# A minibinder against NAD-dependent methanol dehydrogenase

The target is NAD-dependent methanol dehydrogenase.

Target sequence: MTHFSLALPPRIAFGRTCSDAAPDACLVLGQRVLMLRSPSVSAAGRIGRALEEKGAELVAEDHRGEPTIHALRAALDRWRKAPPDVILAIGGGSVIDMGKALAALLPQPGPAEDHLEIVGAGRPLDAPPLPVIAVPTTAGTGAEATKNSVIGVPEAGRKVSLRDAGMIPARAFVDPALTDESPRNVTLASGLDAITQVIEPYLSARANLVTDALCRDAISRGIDALHWLMAEESAEARDTMAYVSLIGGIALTNAGLGAVHGLAGVVGGQTGLAHGAICGRLLVPVLRANEEALAVDRDTARIDFVARILADQFGVPKMGAFDAFQDWIDDQGLPYIPRPENSETVLGSWAEAAADASSMKANPVPLPRERLAAILSEASA

Starting binder: MDEAFLAFLEKLRERFLERGGDEEEFERLAEIFIEAYEAMKRAGASARELRRFKYFVDDFLRKR

Predicted structure:
Amino acid sequence: MTHFSLALPPRIAFGRTCSDAAPDACLVLGQRVLMLRSPSVSAAGRIGRALEEKGAELVAEDHRGEPTIHALRAALDRWRKAPPDVILAIGGGSVIDMGKALAALLPQPGPAEDHLEIVGAGRPLDAPPLPVIAVPTTAGTGAEATKNSVIGVPEAGRKVSLRDAGMIPARAFVDPALTDESPRNVTLASGLDAITQVIEPYLSARANLVTDALCRDAISRGIDALHWLMAEESAEARDTMAYVSLIGGIALTNAGLGAVHGLAGVVGGQTGLAHGAICGRLLVPVLRANEEALAVDRDTARIDFVARILADQFGVPKMGAFDAFQDWIDDQGLPYIPRPENSETVLGSWAEAAADASSMKANPVPLPRERLAAILSEASA
Amino acid sequence: MDEAFLAFLEKLRERFLERGGDEEEFERLAEIFIEAYEAMKRAGASARELRRFKYFVDDFLRKR
Repeated sequence: MTHFSLALPPRIAFGRTCSDAAPDACLVLGQRVLMLRSPSVSAAGRIGRALEEKGAELVAEDHRGEPTIHALRAALDRWRKAPPDVILAIGGGSVIDMGKALAALLPQPGPAEDHLEIVGAGRPLDAPPLPVIAVPTTAGTGAEATKNSVIGVPEAGRKVSLRDAGMIPARAFVDPALTDESPRNVTLASGLDAITQVIEPYLSARANLVTDALCRDAISRGIDALHWLMAEESAEARDTMAYVSLIGGIALTNAGLGAVHGLAGVVGGQTGLAHGAICGRLLVPVLRANEEALAVDRDTARIDFVARILADQFGVPKMGAFDAFQDWIDDQGLPYIPRPENSETVLGSWAEAAADASSMKANPVPLPRERLAAILSEASA
Repeated sequence: MDEAFLAFLEKLRERFLERGGDEEEFERLAEIFIEAYEAMKRAGASARELRRFKYFVDDFLRKR
């Protein structure tokens, strides 16, 4: 049980205004800076001006939506002949994933597809990635601390990972001020994503002593902070949610995930629903399924711990904790997964695909395809 | 007289009325919530306990 390794950004800064140090961090790595940014983030303008004032050769590019193999190829075509020294990614998980993927692939001689899981060979990178500096503007994915990027491949109807330890950002600047006043629907979906990402690594078959210590603390913090933000805006709750998101990125990278994420990749590739909304809809059904399966002949201490946190949060007995959490999620208006036509057949095919997902392998107990399909049905409109 | 709690209740009032709630019913509930909140403060309730009461109020009114 004492064998583990840890991979995380060598330098993490957390705190309001810490993103003001990002220009100097870029310039330590070189003069040619590619900024990938979300279109509406005002901090990107401020940081860009500071970079130019300090003498950087700055190019800024907007990135919209979740990364696709097509967007990635287009960016590779623009940059391969004259790559940047450093990629600065300022935005949500999709922007950070795009920056990590581009940084990983620019030094490679072959086609991008060769390195993708599932749809490609998963070939190891031939050369080290360019350095990435990550500045998240959402509190959800923890992408600033992970070693993978999730890439949409429309031709395959899948989202798949590009994954390498060298993709972990060289620096993460987690500045909670950049998440202030996020729209309610974004706050809910990203918060449920972050909460899922501290629960699943704690329940994971690959859990270790370090991620356990982090997750045990972060689970209650995240649930309370999201409850708080759904009732009212609070800087303290925003700080806590950003912290939980960072811990989620560290935890998933070092301990894996589970059935929520195993299912979410397939559902996300097949629908247009936001990743955090999918995770939020799957979370309680998966917790129920894992609890049932664990209770047969396995240790239940970890899932009992999660249930007790939820019971305390909602003021109910432990037996009612998952129901109370589901009721609360429903009351917040989280979108359901759109129910597909021919749903019995389609949900069965999604369950089949999800059973082989890399995230599913870390689930604490095997879940049969029929149970996975039932979970999908519970989470659907 | 806690101005932050009253502002919180005013936001909830707006939502309650928008969803077809009765104004006189809200005013009666608000008086009860204000009295309970002030009693909790006099009894030395922690910041966390007062925050959890606000969760209860928000959850209660959202269901009606």

All structures and outcomes described here are computed predictions, and none has been checked by measurement.

## The C-terminal end of the binder's third helix

The first candidate, Arg62Asn, is predicted to bind far more weakly than the starting binder, which remains the reference (the best design so far). The binder's Arg62 rests against the target's Asp331, close to the like charge of the target's Arg184. Asparagine removes that charge but has less reach, and the model finds no reliable placement for the binder. Removing a possible repulsion is not enough in this setting.

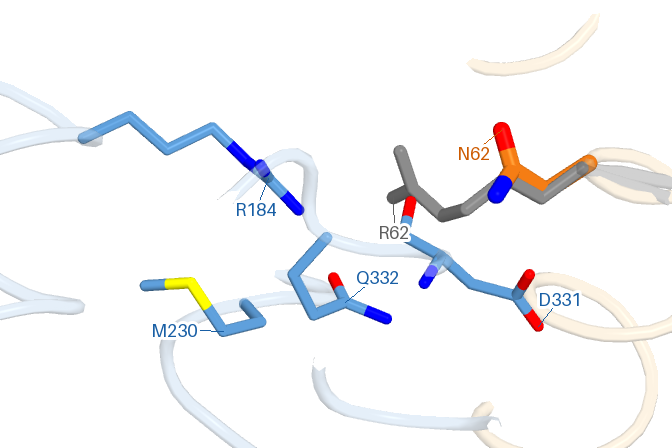
Arg62Asn overlaid on the reference pose, with the old side chain in gray, the new one in orange, and target residues Arg184, Met230, Asp331 and Gln332 in blue. The close-ups each come from a single predicted structure, whose polar contacts are dashed; only those that persist from model to model count as bonds in the text.

With Asp58Ser, computed binding goes up sharply, and this candidate becomes the reference. Both side chains lie against the target's Ala231. The new contacts arise on the binder's first helix, where Arg15 now hydrogen-bonds to the target backbone at Met230 and Ala231, despite nearing Arg184. A small, neutral serine probably suits the nonpolar alanine better than a carboxylate, which is costly to strip of water, and it may let the binder settle closer.

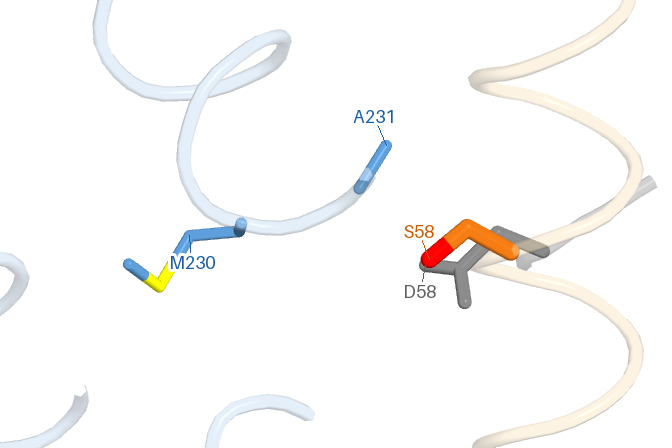
Asp58Ser beside the target's Met230 and Ala231.

## The target helix from Asp224 to Trp228

Arg51Phe makes the modelled interaction much weaker and is dropped. The binder's Arg51 forms a salt bridge with the target's Asp224 and leans on its Trp228. Phenylalanine could in principle meet the tryptophan, but it cannot pair with the acid, which may be why no convincing complex emerges.

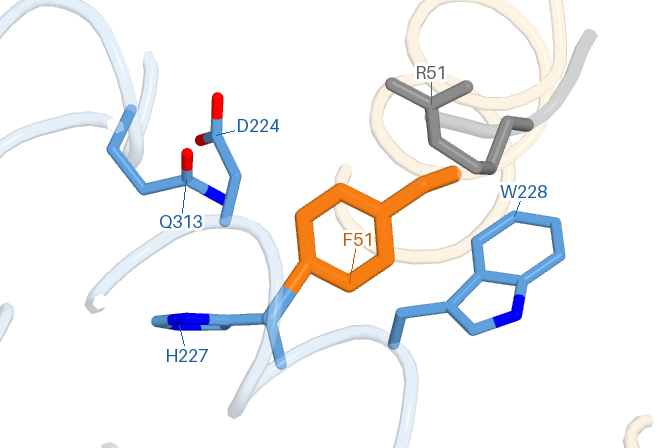
Arg51Phe with the target's Asp224, His227, Trp228 and Gln313.

Together, Tyr55Phe and Ser58Glu are expected to reduce affinity greatly, so neither is kept. In the reference, Tyr55 sits against the target's Asp224, His227 and Trp228, hydrogen-bonding to both the side chain and the backbone of Asp224. Phenylalanine lacks the hydroxyl for such bonds, while glutamate returns a negative charge to the site beside the target's Ala231. The binder's placement becomes uncertain, and either edit could be responsible.

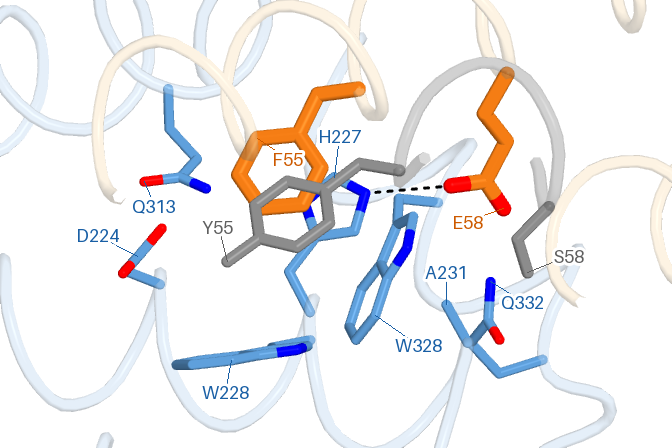
Tyr55Phe and Ser58Glu among target residues including Asp224, His227, Trp228 and Ala231.

The next candidate pairs Arg52Ser with Asp59His, and computed binding goes down steeply, leaving the reference in place. The binder's Arg52 spans two parts of the target, with a salt bridge to Asp224 and hydrogen bonds to the backbone of Asp312 and Gln313. Its Asp59 hydrogen-bonds to the target's His227 and Trp328. Serine is probably too short for the first role, and histidine may be ill shaped for the second, but the candidate yields no dependable structure and the two effects cannot be separated.

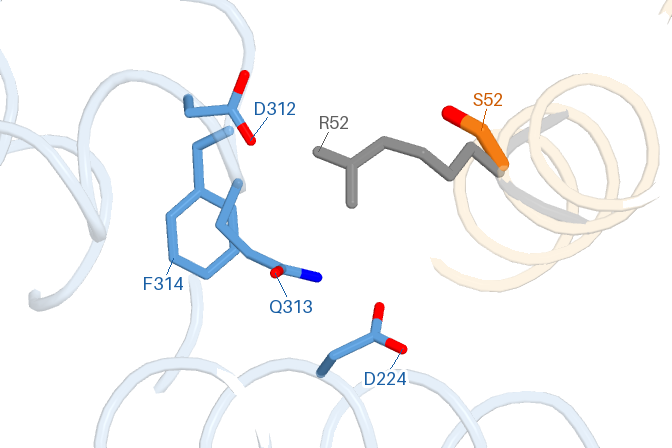
Arg52Ser superimposed on the reference pose, near the target's Asp224, Asp312, Gln313 and Phe314.

## Around the target's Ala231 and Glu232

Lys54Asn is predicted to bind much more weakly and is set aside. The binder's Lys54 reaches the target's Glu232 to form a salt bridge, which a short, neutral amide cannot reproduce. The model no longer places the binder with confidence, suggesting that this charge pair matters.

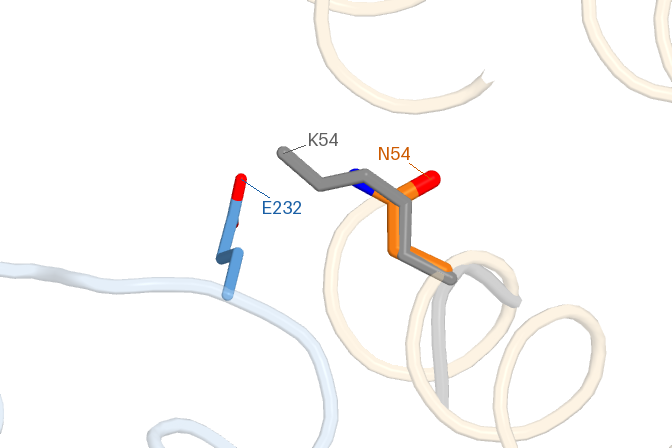
Lys54Asn laid onto the reference pose, opposite the target's Glu232.

After Ser58Arg, the modelled interaction gets far weaker, so serine stays. Serine fits against the target's Ala231, whereas the arginine candidate has no well-defined bound position. Since serine outperforms both aspartate and arginine, the site appears to prefer a small, neutral group to a charge of either sign.

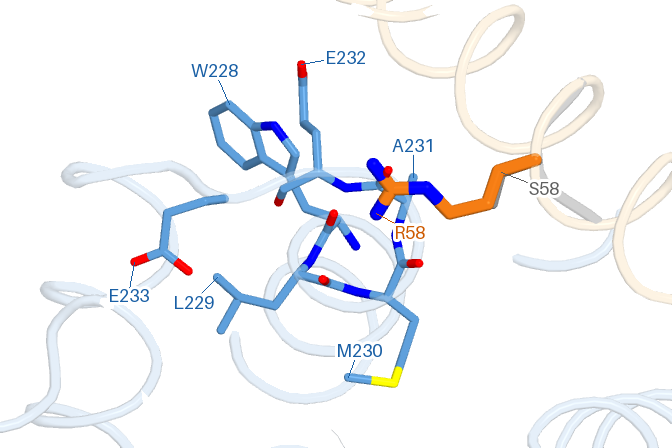
Ser58Arg overlaid on the reference pose, along the target segment from Trp228 to Glu233.

## Either side of the target's His227

Combining Ala36Leu with Asp59Ser sends computed binding down sharply, and both edits are discarded. Ala36, on the binder's second helix, makes no lasting contact with the target, though leucine there could disturb the binder's own fold. Serine at position 59 may fall short of the target's His227 and Trp328, the aspartate's hydrogen-bond partners. With paired edits and no trustworthy pose, both explanations remain open.

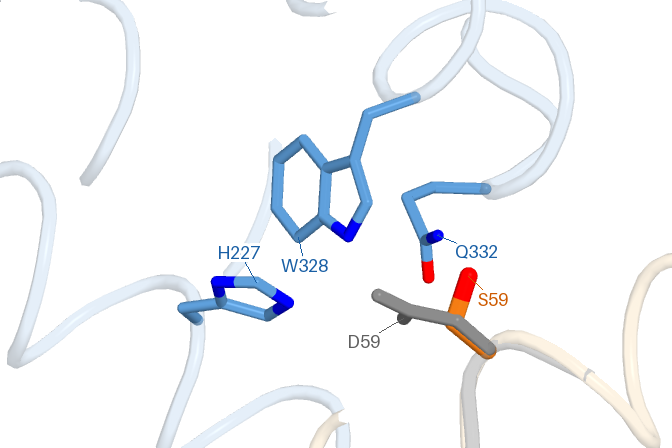
Asp59Ser placed on the reference pose, with the target's His227, Trp328 and Gln332.

A candidate carrying Arg15Lys and Tyr55Gln is expected to have greatly reduced affinity and is not retained. Lysine keeps the charge of the binder's Arg15 but lacks the branched guanidinium that can bond to the target backbone at both Met230 and Ala231. Glutamine remains polar but gives up the ring that lies against the target's His227 and Trp228. Either loss might explain why the model cannot settle on a complex.

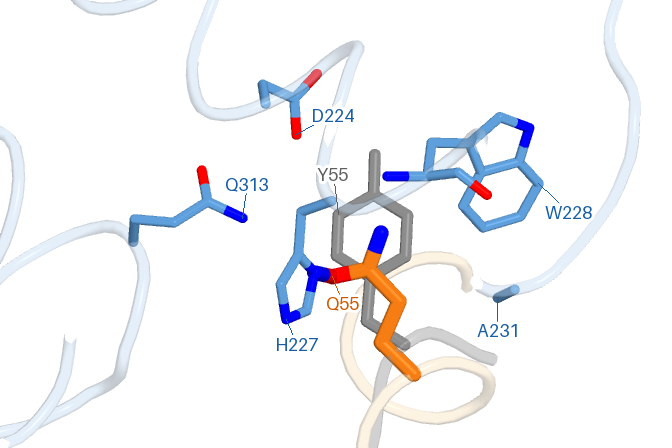
Tyr55Gln facing the target's Asp224, His227, Trp228, Ala231 and Gln313.

## The flanks of the interface

With Leu12Ile and Arg48Gln, the modelled interaction gets weaker, and the reference stands. Binder residue 12 only grazes the target's Ala231 in either form. Arg48 has a salt bridge to the target's Asp312, whereas Gln48 finds no steady partner. The binder's Arg52 also loses its salt bridge to Asp224 and its close fit against Gln313. These changes point toward position 48, although neither edit is tested alone.

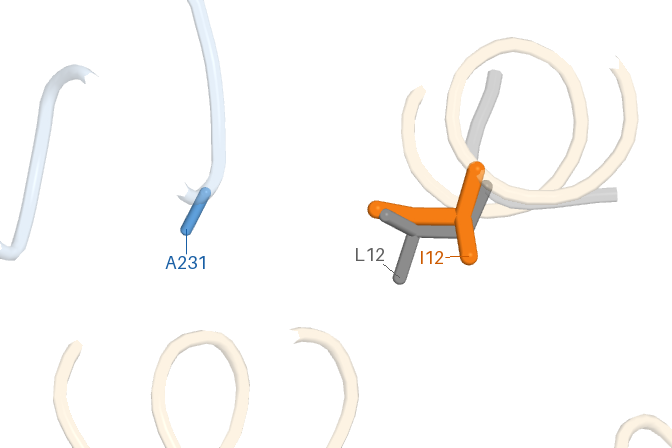
Leu12Ile near the target's Ala231.

Met1Pro and Arg62Asn together give a candidate that is predicted to bind more tightly, and both pass into the new reference. Neither methionine nor proline at the binder's N-terminus steadily touches the target. Arg62 in the outgoing reference hydrogen-bonds to the target backbone at Asp331 and Gln332, while Asn62 merely brushes these residues and brings no positive charge near Arg184.

Elsewhere, the binder's Arg15 and Asp59 come to rest against the target's Arg184 and His227, respectively. Yet Arg15 loses its hydrogen bond to Ala231, and the binder's Arg48 and Arg52 lose their salt bridges, so the contacts do not readily explain the gain. Arg62Asn alone fares very poorly in the starting binder, and the difference here may come from Ser58, Pro1 or both.

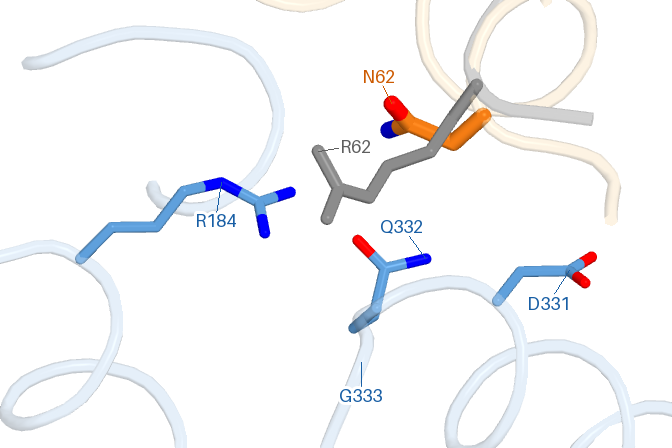
Arg62Asn beside the target's Arg184, Asp331, Gln332 and Gly333.

Arg52Lys leaves computed binding about the same, and the reference keeps arginine. The arginine lies against the target's Gln313 and hydrogen-bonds to the backbone there and at Asp312. Lysine instead forms a salt bridge with the target's Asp224, apparently an even exchange.

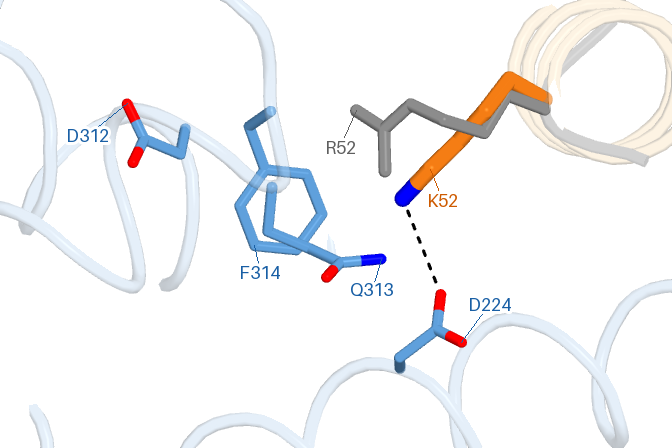
Arg52Lys with the target's Asp224, Asp312, Gln313 and Phe314.

Lys54Tyr is expected to reduce affinity severely and is not adopted. The binder's lysine both lies along the target's Glu232 and pairs with its charge, while the tyrosine candidate cannot be placed reliably. As a small amide and a large aromatic ring both fare badly here, the missing positive charge is the likeliest common cause.

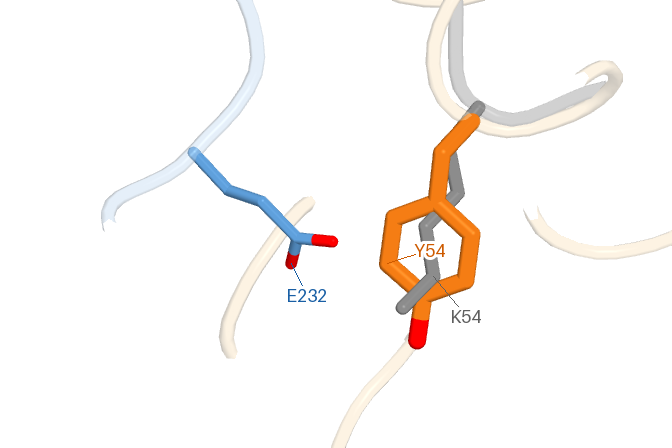
Lys54Tyr superimposed on the reference pose, next to the target's Glu232.

## The interface as a whole

The best design carries Met1Pro, Asp58Ser and Arg62Asn. It has a confidently modelled interface and is predicted to bind far more tightly than the starting binder.

Final binder: PDEAFLAFLEKLRERFLERGGDEEEFERLAEIFIEAYEAMKRAGASARELRRFKYFVSDFLNKR

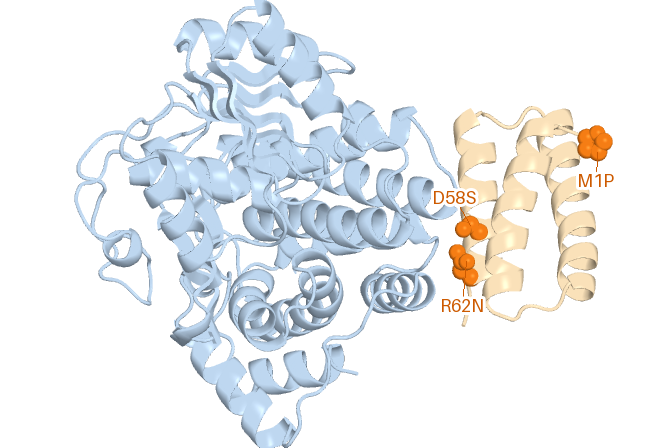
The final complex, with the target in pale blue, the binder in pale orange, and side chains that differ from the start as orange spheres.

The predictions favor a binder whose third helix presents positive side chains to the target's acids: Arg51 to Asp224 and Lys54 to Glu232. Position 52 accepts either arginine or lysine. Position 58 does best with a small, neutral serine against the target's Ala231. From the first helix, Phe8 rests on the target's Ala231 and Glu232, and Arg15 on its Arg184.

The predictions also support keeping the ring and hydroxyl of Tyr55 against the target's Asp224, His227 and Trp228, and the carboxylate of Asp59 by its His227 and Trp328, though these positions are varied only in paired edits. They disfavor giving up the charge at binder positions 51 or 54, or placing a larger, charged side chain at 58. Asparagine at 62 is favored only in the company of Pro1 and Ser58, so an edit there is best judged within the sequence that will carry it.